# A nanobody against a DUF4286 family protein

The surface covered by this nanobody lies on a DUF4286 family protein from Natronoarchaeaceae. It consists of a helical stretch, where hydrophobic side chains alternate with charged ones, and the strands and loops beside it. All structures and binding effects here are computed, and none of the binders has been made or assayed.

Target sequence: MTGGGYRYELTCKVDPEHERAYRNTMAESVLRWFAIERLGGFRPLAELDGNAVRIQFEFPDRQALDTFVSSEANQKSLAALRSVCERVESHCWEPGAVTLDSGSSSVSPQAEMAVPEEISE

Starting nanobody: QVQLVESVGGLVQPGDSLRLSCAASGPTVDRYSMAWFRQVPGKEREFVSHISRDGSTRYADSVEGRFTISRDSAKRTVYLQMNTLAPEDTAAYYCAALRLRSGGFVPYVVLSSWGQGTLVTVSS

Folding the sequences together gives this model.
Amino acid sequence: MTGGGYRYELTCKVDPEHERAYRNTMAESVLRWFAIERLGGFRPLAELDGNAVRIQFEFPDRQALDTFVSSEANQKSLAALRSVCERVESHCWEPGAVTLDSGSSSVSPQAEMAVPEEISE
Amino acid sequence: QVQLVESVGGLVQPGDSLRLSCAASGPTVDRYSMAWFRQVPGKEREFVSHISRDGSTRYADSVEGRFTISRDSAKRTVYLQMNTLAPEDTAAYYCAALRLRSGGFVPYVVLSSWGQGTLVTVSS
């Protein structure tokens, strides 16, 4: 377990009529995010057969997540993306826990999505 | 792997200008975009300027209008012209060579190389 499992998740619904502006804005955002040392990287995902993108940022602890969320780099990026996307949503996630005690189990959506380390093939 | 060597920085007065250069060498240097970042000790490193392979430029809001990034492909050198310097510009400046891979709608950094950093001090 190399990261702390704290995650910031950004989802953008790309407006096809603003695709060029979106690409320029996203490139600028990537440069702003890349500058941040505590952010080792981020994982982009594209919607199958759609025009939404999801970007996942991972942080070692809550303080790093909160610092990133409130950073000027992120706030400027969010504002710029909202001007060229149909919709921009963000969510923060904490590590979930799964217990398999005989009397009960505690499962969160994040823990279940993060725990399956088994590759689907 | 790209190797980067930055010019010597300097100590200047507010309002002065200074030009930084960064010489790049190594295989496939022409496939990289170039960028400048800076860091004040104890603070997060921040983006300053970027020039893509096609010559398009980008700037952080705090330096736009005062700083200019340019690239001389024949000399394999990128420059940062810094005008109207203020004490807030005091920082270690880093040159970086970036290889951005376009993955659908989100580019991401695949490979990067960094210069050693050079100190620019603007005395108040």

Residues are numbered sequentially along each chain, without an antibody numbering scheme. The nanobody's framework meets the target's L31, F34, A35 and E37, CDR2 lies against target E28 and L31, and CDR3 reaches from target F34 across to Y22. Each mutant is compared with the reference, the best design up to that point.

## 1. Position 105

The CDR3 edit F105→Y improves predicted binding. Both rings lie against the target's V14, E19, Y22, N51 and V53, with a backbone hydrogen bond to Y22. The added hydroxyl may suit this partly polar site, although the pose also shifts, bringing binder L100 against target L31. The mutant becomes the reference.

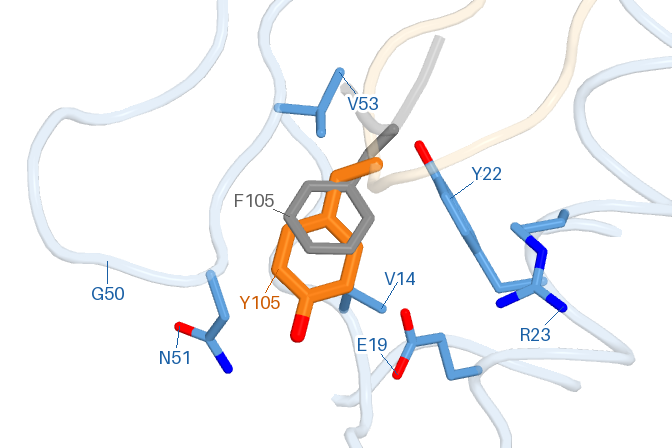
F105→Y near target V14, E19, Y22 and N51, with the old side chain in gray, the new one in orange and target residues in blue. The close-ups each come from a single predicted structure, whose polar contacts are dashed; the discussion ignores those that don't recur across predictions.

## 2. Positions 54, 58 and 100

Together, D54→S and R58→I in CDR2 and L100→W in CDR3 have a positive predicted effect. Position 54 has no lasting contact in either form, and isoleucine replaces arginine against target E28. Tryptophan covers target V30 as well as L31, plausibly burying more hydrophobic surface. The pose moves, and binder Y105 loses part of its site. No edit can be credited alone, and all three are carried forward.

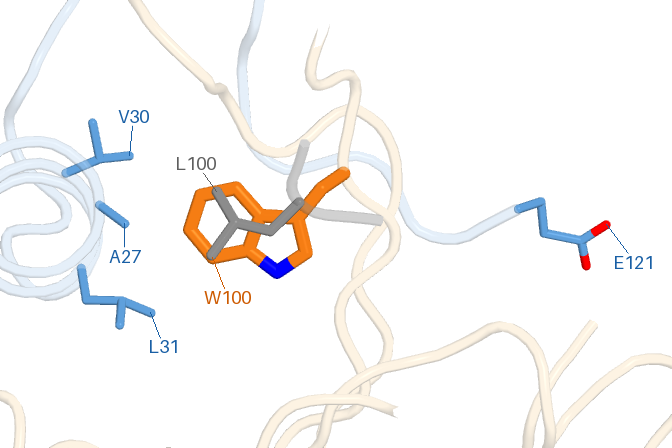
L100→W with target A27, V30, L31 and E121.

## 3. Position 98

L98→Y, in CDR3, is predicted to be strongly deleterious. Leucine rests on target F34, whereas the mutant yields no reliable complex. A bulky ring with a hydroxyl may fit poorly here, but there are no trustworthy contacts to confirm this. Leucine stays.

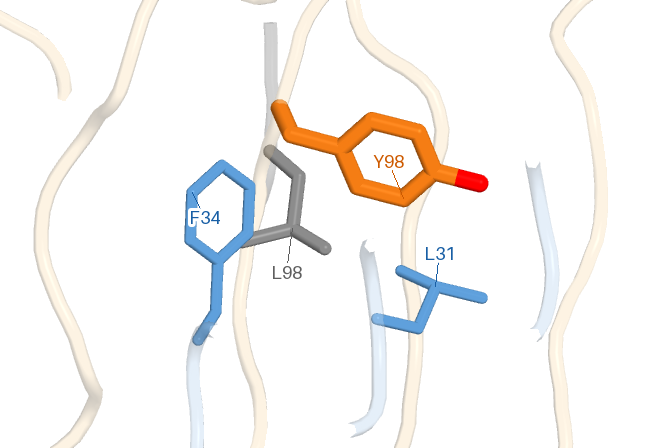
L98→Y beside target L31 and F34.

## 4. Position 107

Predicted binding is improved by P107→F in CDR3. Proline touches target A27, while phenylalanine lies against R23 and M26, whose long side chains probably offer a good bed for a ring. Binder Y105 regains target V14 and E19 but leaves V53, and framework E44 settles against target R38. This mutant is the new reference.

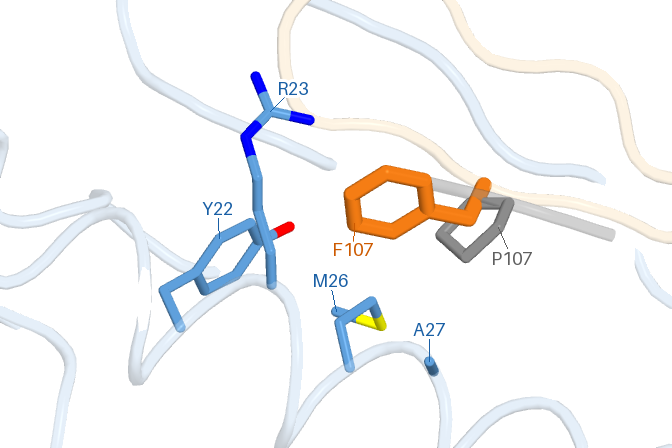
P107→F with target Y22, R23, M26 and A27.

## 5. Position 58

With I58→Y in CDR2, predicted binding is reduced. Either side chain touches target E28, and the mutant even moves binder D61 away from the like charge of E28. The contacts do not explain the loss, and isoleucine is retained.

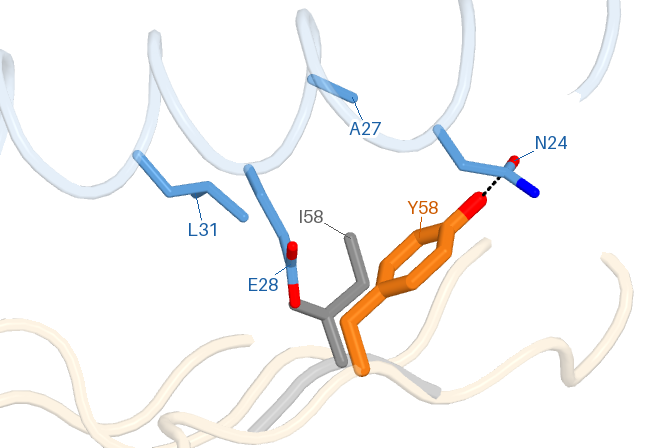
I58→Y near target N24, A27, E28 and L31.

## 6. Position 98

The predicted effect of L98→F is negative. The ring touches target L31 in addition to F34, but the framework contacts rearrange. Binder E44 loses its salt bridge to target R38, and binder R45 its hydrogen bond to the backbone of target A35. The extra bulk may unseat the framework, and the edit is dropped.

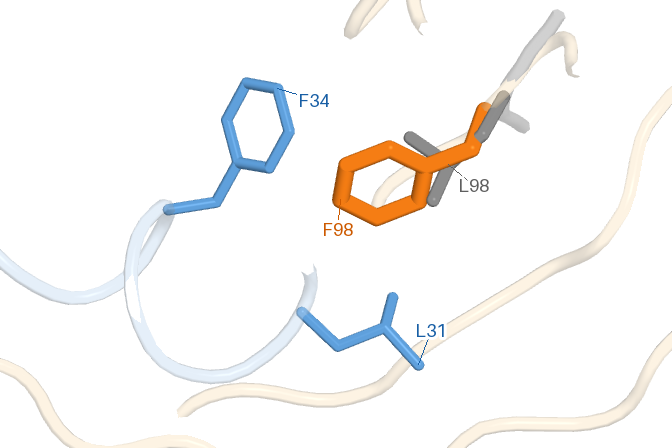
L98→F beside target L31 and F34.

## 7. Positions 98, 106 and 112

The CDR3 combination L98→I, V106→N and S112→R is predicted to be deleterious. Isoleucine still meets target F34, but arginine loses serine's contact with it. Valine spans the target's strand residues P44, L45, A46 and V53, of which polar asparagine keeps only A46. The pose shifts and the framework's bonds to target R38 and A35 break. Any of these changes could contribute, and no edit is kept.

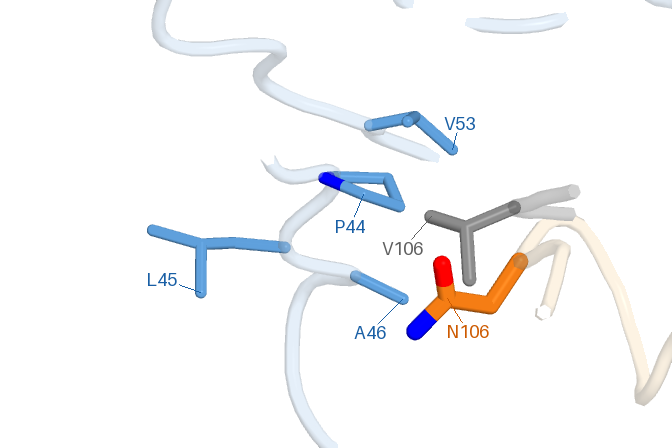
V106→N with target P44, L45, A46 and V53.

## 8. Position 59

Y59→L, in CDR2, leaves predicted binding essentially unchanged. Both residues only graze target E28, so the position seems to contribute little. The reference keeps tyrosine.

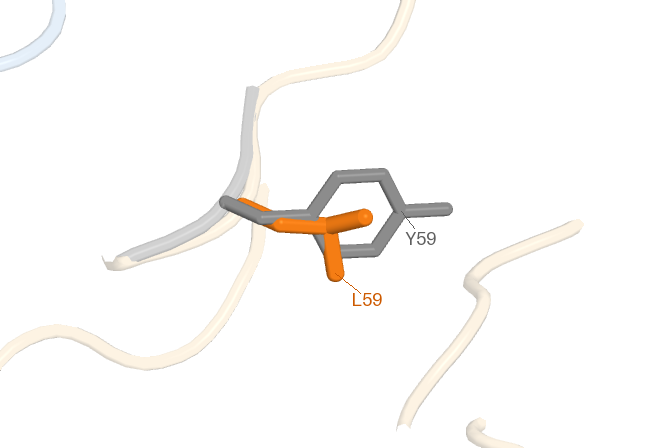
Y59→L, with the old binder superimposed on the new pose and no target residue near enough to draw.

## 9. Position 105

Y105→L reduces predicted binding. Leucine keeps tyrosine's partners and adds target V53, while the salt bridge from binder E44 to target R38 disappears. Reaching the same neighbors may not replace the broad face and polar tip of tyrosine, which remains in place.

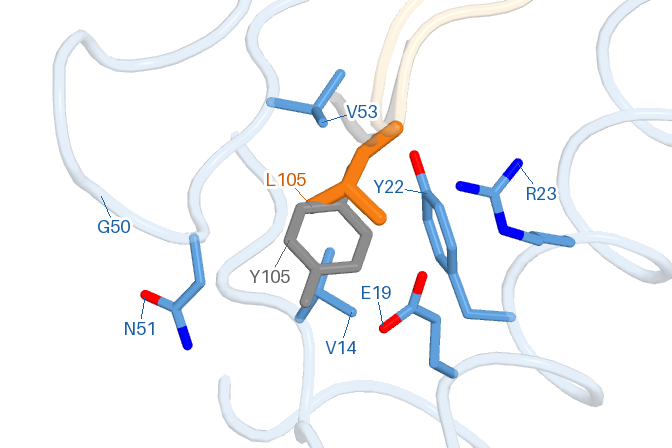
Y105→L among target V14, E19, Y22, N51 and V53.

## 10. Position 105

For Y105→V, the predicted effect is negative. Valine preserves the backbone hydrogen bond and touches target V14, Y22 and V53, but loses E19 and N51. It appears too short to span the site and is not adopted.

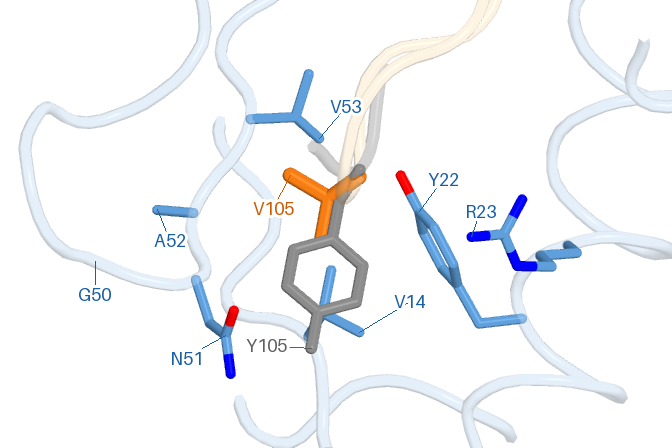
Y105→V near target V14, Y22, N51 and V53.

## 11. Positions 105, 109 and 110

Combining Y105→L, V109→I and V110→E in CDR3 lowers predicted binding. Isoleucine extends from target F34 to V30, position 110 still has no stable partner, and binder S112 leaves target F34. Leucine at 105 is unfavorable on its own and may account for the loss. The reference stands.

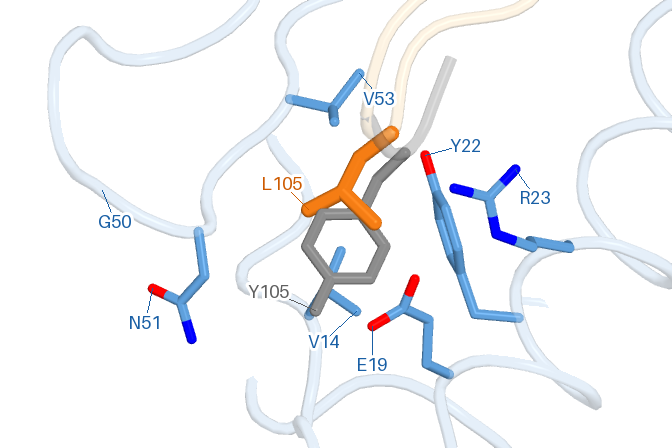
Y105→L with target V14, E19, Y22, N51 and V53.

## 12. Positions 59, 103 and 105

The mutant carrying Y59→N, G103→I and Y105→I shows reduced predicted binding. Position 59 still only brushes target E28, and 103 makes no persistent contact. Isoleucine at 105, like valine, trades target E19 and N51 for V53. Removing glycine could also constrain CDR3, and the pose does shift, but the causes cannot be separated. All three edits are discarded.

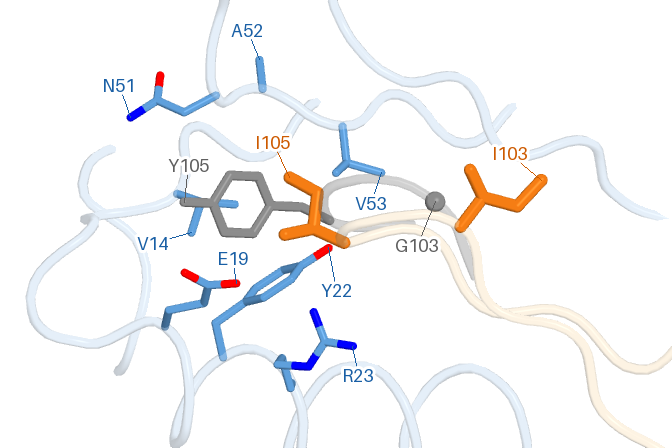
Y105→I and G103→I near target V14, E19, Y22, R23 and V53.

## 13. Position 110

V110→R has a strongly negative predicted effect. Valine has no regular partner, whereas arginine forms a salt bridge with E121 in the target's C-terminal tail. The pose shifts, however, and the framework loses its bonds to target R38 and A35. The new ion pair seems a poor exchange for the original seating, so valine stays.

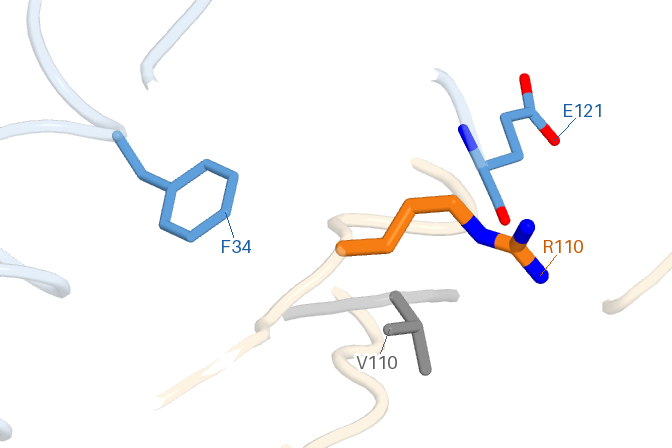
V110→R with target F34 and E121.

## 14. Position 105

Y105→W is predicted to be neutral. Tryptophan keeps all of tyrosine's contacts and also reaches target P16. Like tyrosine, it combines an aromatic face with a polar group, which may be why it serves about as well. The reference is unchanged.

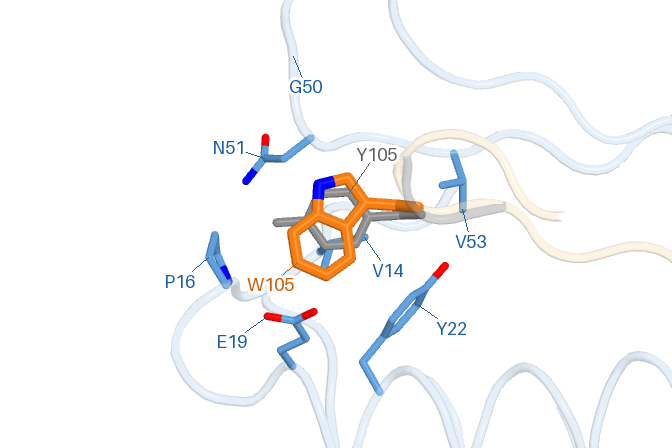
Y105→W among target V14, P16, E19, Y22 and N51.

## 15. Positions 58, 105 and 106

Predicted binding falls with I58→T, Y105→R and V106→A. Threonine still touches target E28, and arginine forms a salt bridge with target E19. Alanine holds only target P44, giving up L45, A46 and V53. Lost hydrophobic packing may outweigh the new charge pair, though the edits are not isolated. None is carried forward.

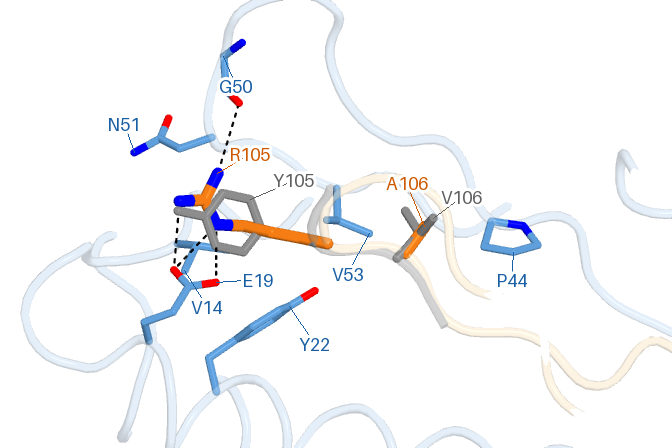
Y105→R and V106→A with target V14, E19, Y22, P44, N51 and V53.

## 16. Positions 105, 109 and 112

As a set, Y105→L, V109→I and S112→A are predicted to be neutral. Leucine again adds target V53, isoleucine adds target V30, and alanine keeps serine's contact with target F34. Since Y105→L alone is unfavorable, one or both of the other edits may compensate for it. The set is not adopted.

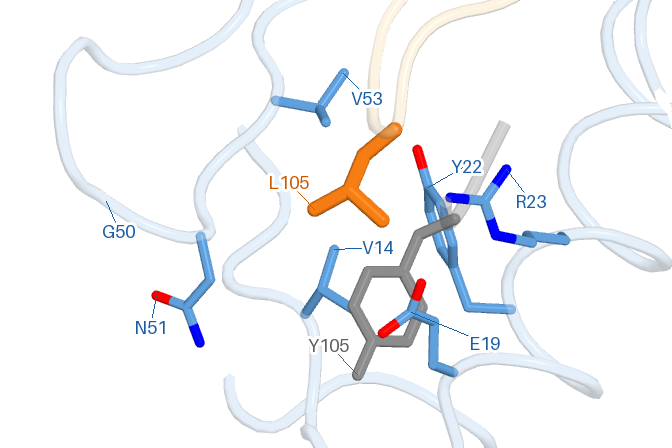
Y105→L beside target V14, E19, Y22, N51 and V53.

## 17. Position 98

L98→V is predicted to be deleterious. The shorter side chain no longer holds target F34. Because the larger aromatic residues also fare worse, this position appears to need about the size and shape of leucine, which is retained.

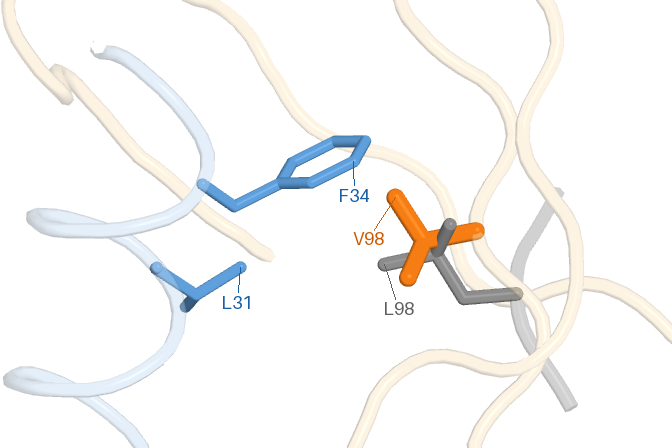
L98→V beside target L31 and F34.

## 18. Positions 100, 105 and 108

With W100→H, Y105→F and Y108→F in CDR3, predicted binding is greatly reduced. Histidine loses tryptophan's hold on target V30 and L31. F105 no longer packs against target Y22, although its backbone bond survives. F108 keeps target P44 and picks up P116 and I119 in the target's tail as the pose shifts. Uncovering the hydrophobic helix face is a plausible cause, but the edits share the outcome, and none is kept.

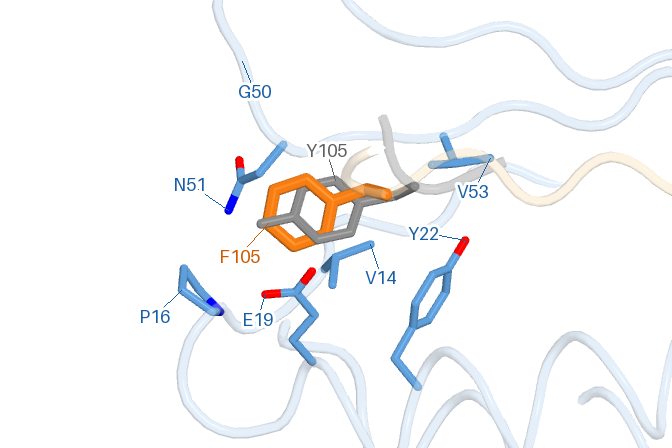
Y105→F near target V14, P16, E19, Y22 and N51.

## The resulting design and the target's preferences

The best design overall is mutant 4, which carries D54→S, R58→I, L100→W, F105→Y and P107→F. Its predicted binding is greatly improved over the start, and its interface is modelled with confidence.

Final nanobody: QVQLVESVGGLVQPGDSLRLSCAASGPTVDRYSMAWFRQVPGKEREFVSHISRSGSTIYADSVEGRFTISRDSAKRTVYLQMNTLAPEDTAAYYCAALRWRSGGYVFYVVLSSWGQGTLVTVSS

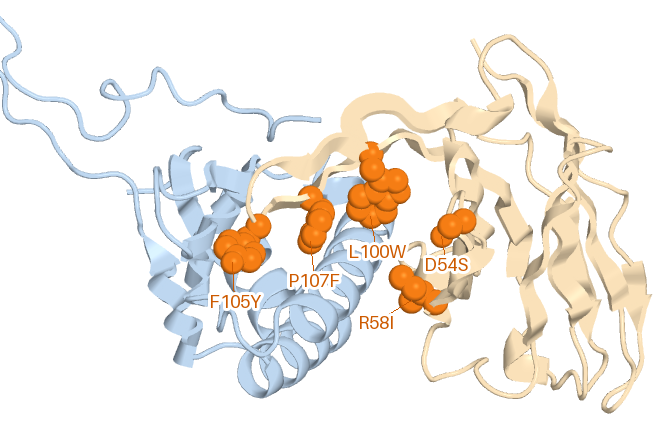
The whole final complex, with the target in pale blue, the binder in pale orange and side chains that differ from the start as orange spheres.

The predictions favor hydrophobic cover of the target's helical face. That means leucine at binder position 98 against target F34, phenylalanine at 107 against target R23 and M26, and tyrosine or tryptophan at 105 in the partly polar site around target Y22. Evidence from combined edits also supports tryptophan at 100 over target V30 and L31, and valine at 106 on the target's strands. Isoleucine is preferred to tyrosine at 58, while 59 tolerates leucine.

In the framework, binder F37 and W114 rest on target F34, and binder F47 on target L31. The bonds from binder E44 to target R38 and from binder R45 to target A35 appear worth preserving, since several weaker mutants lose them.

The predictions disfavor aromatic rings or valine at 98, an aliphatic replacement at 105 on its own, and arginine at 110. A new contact, even a salt bridge, is no assurance of better predicted binding when established ones are lost with it.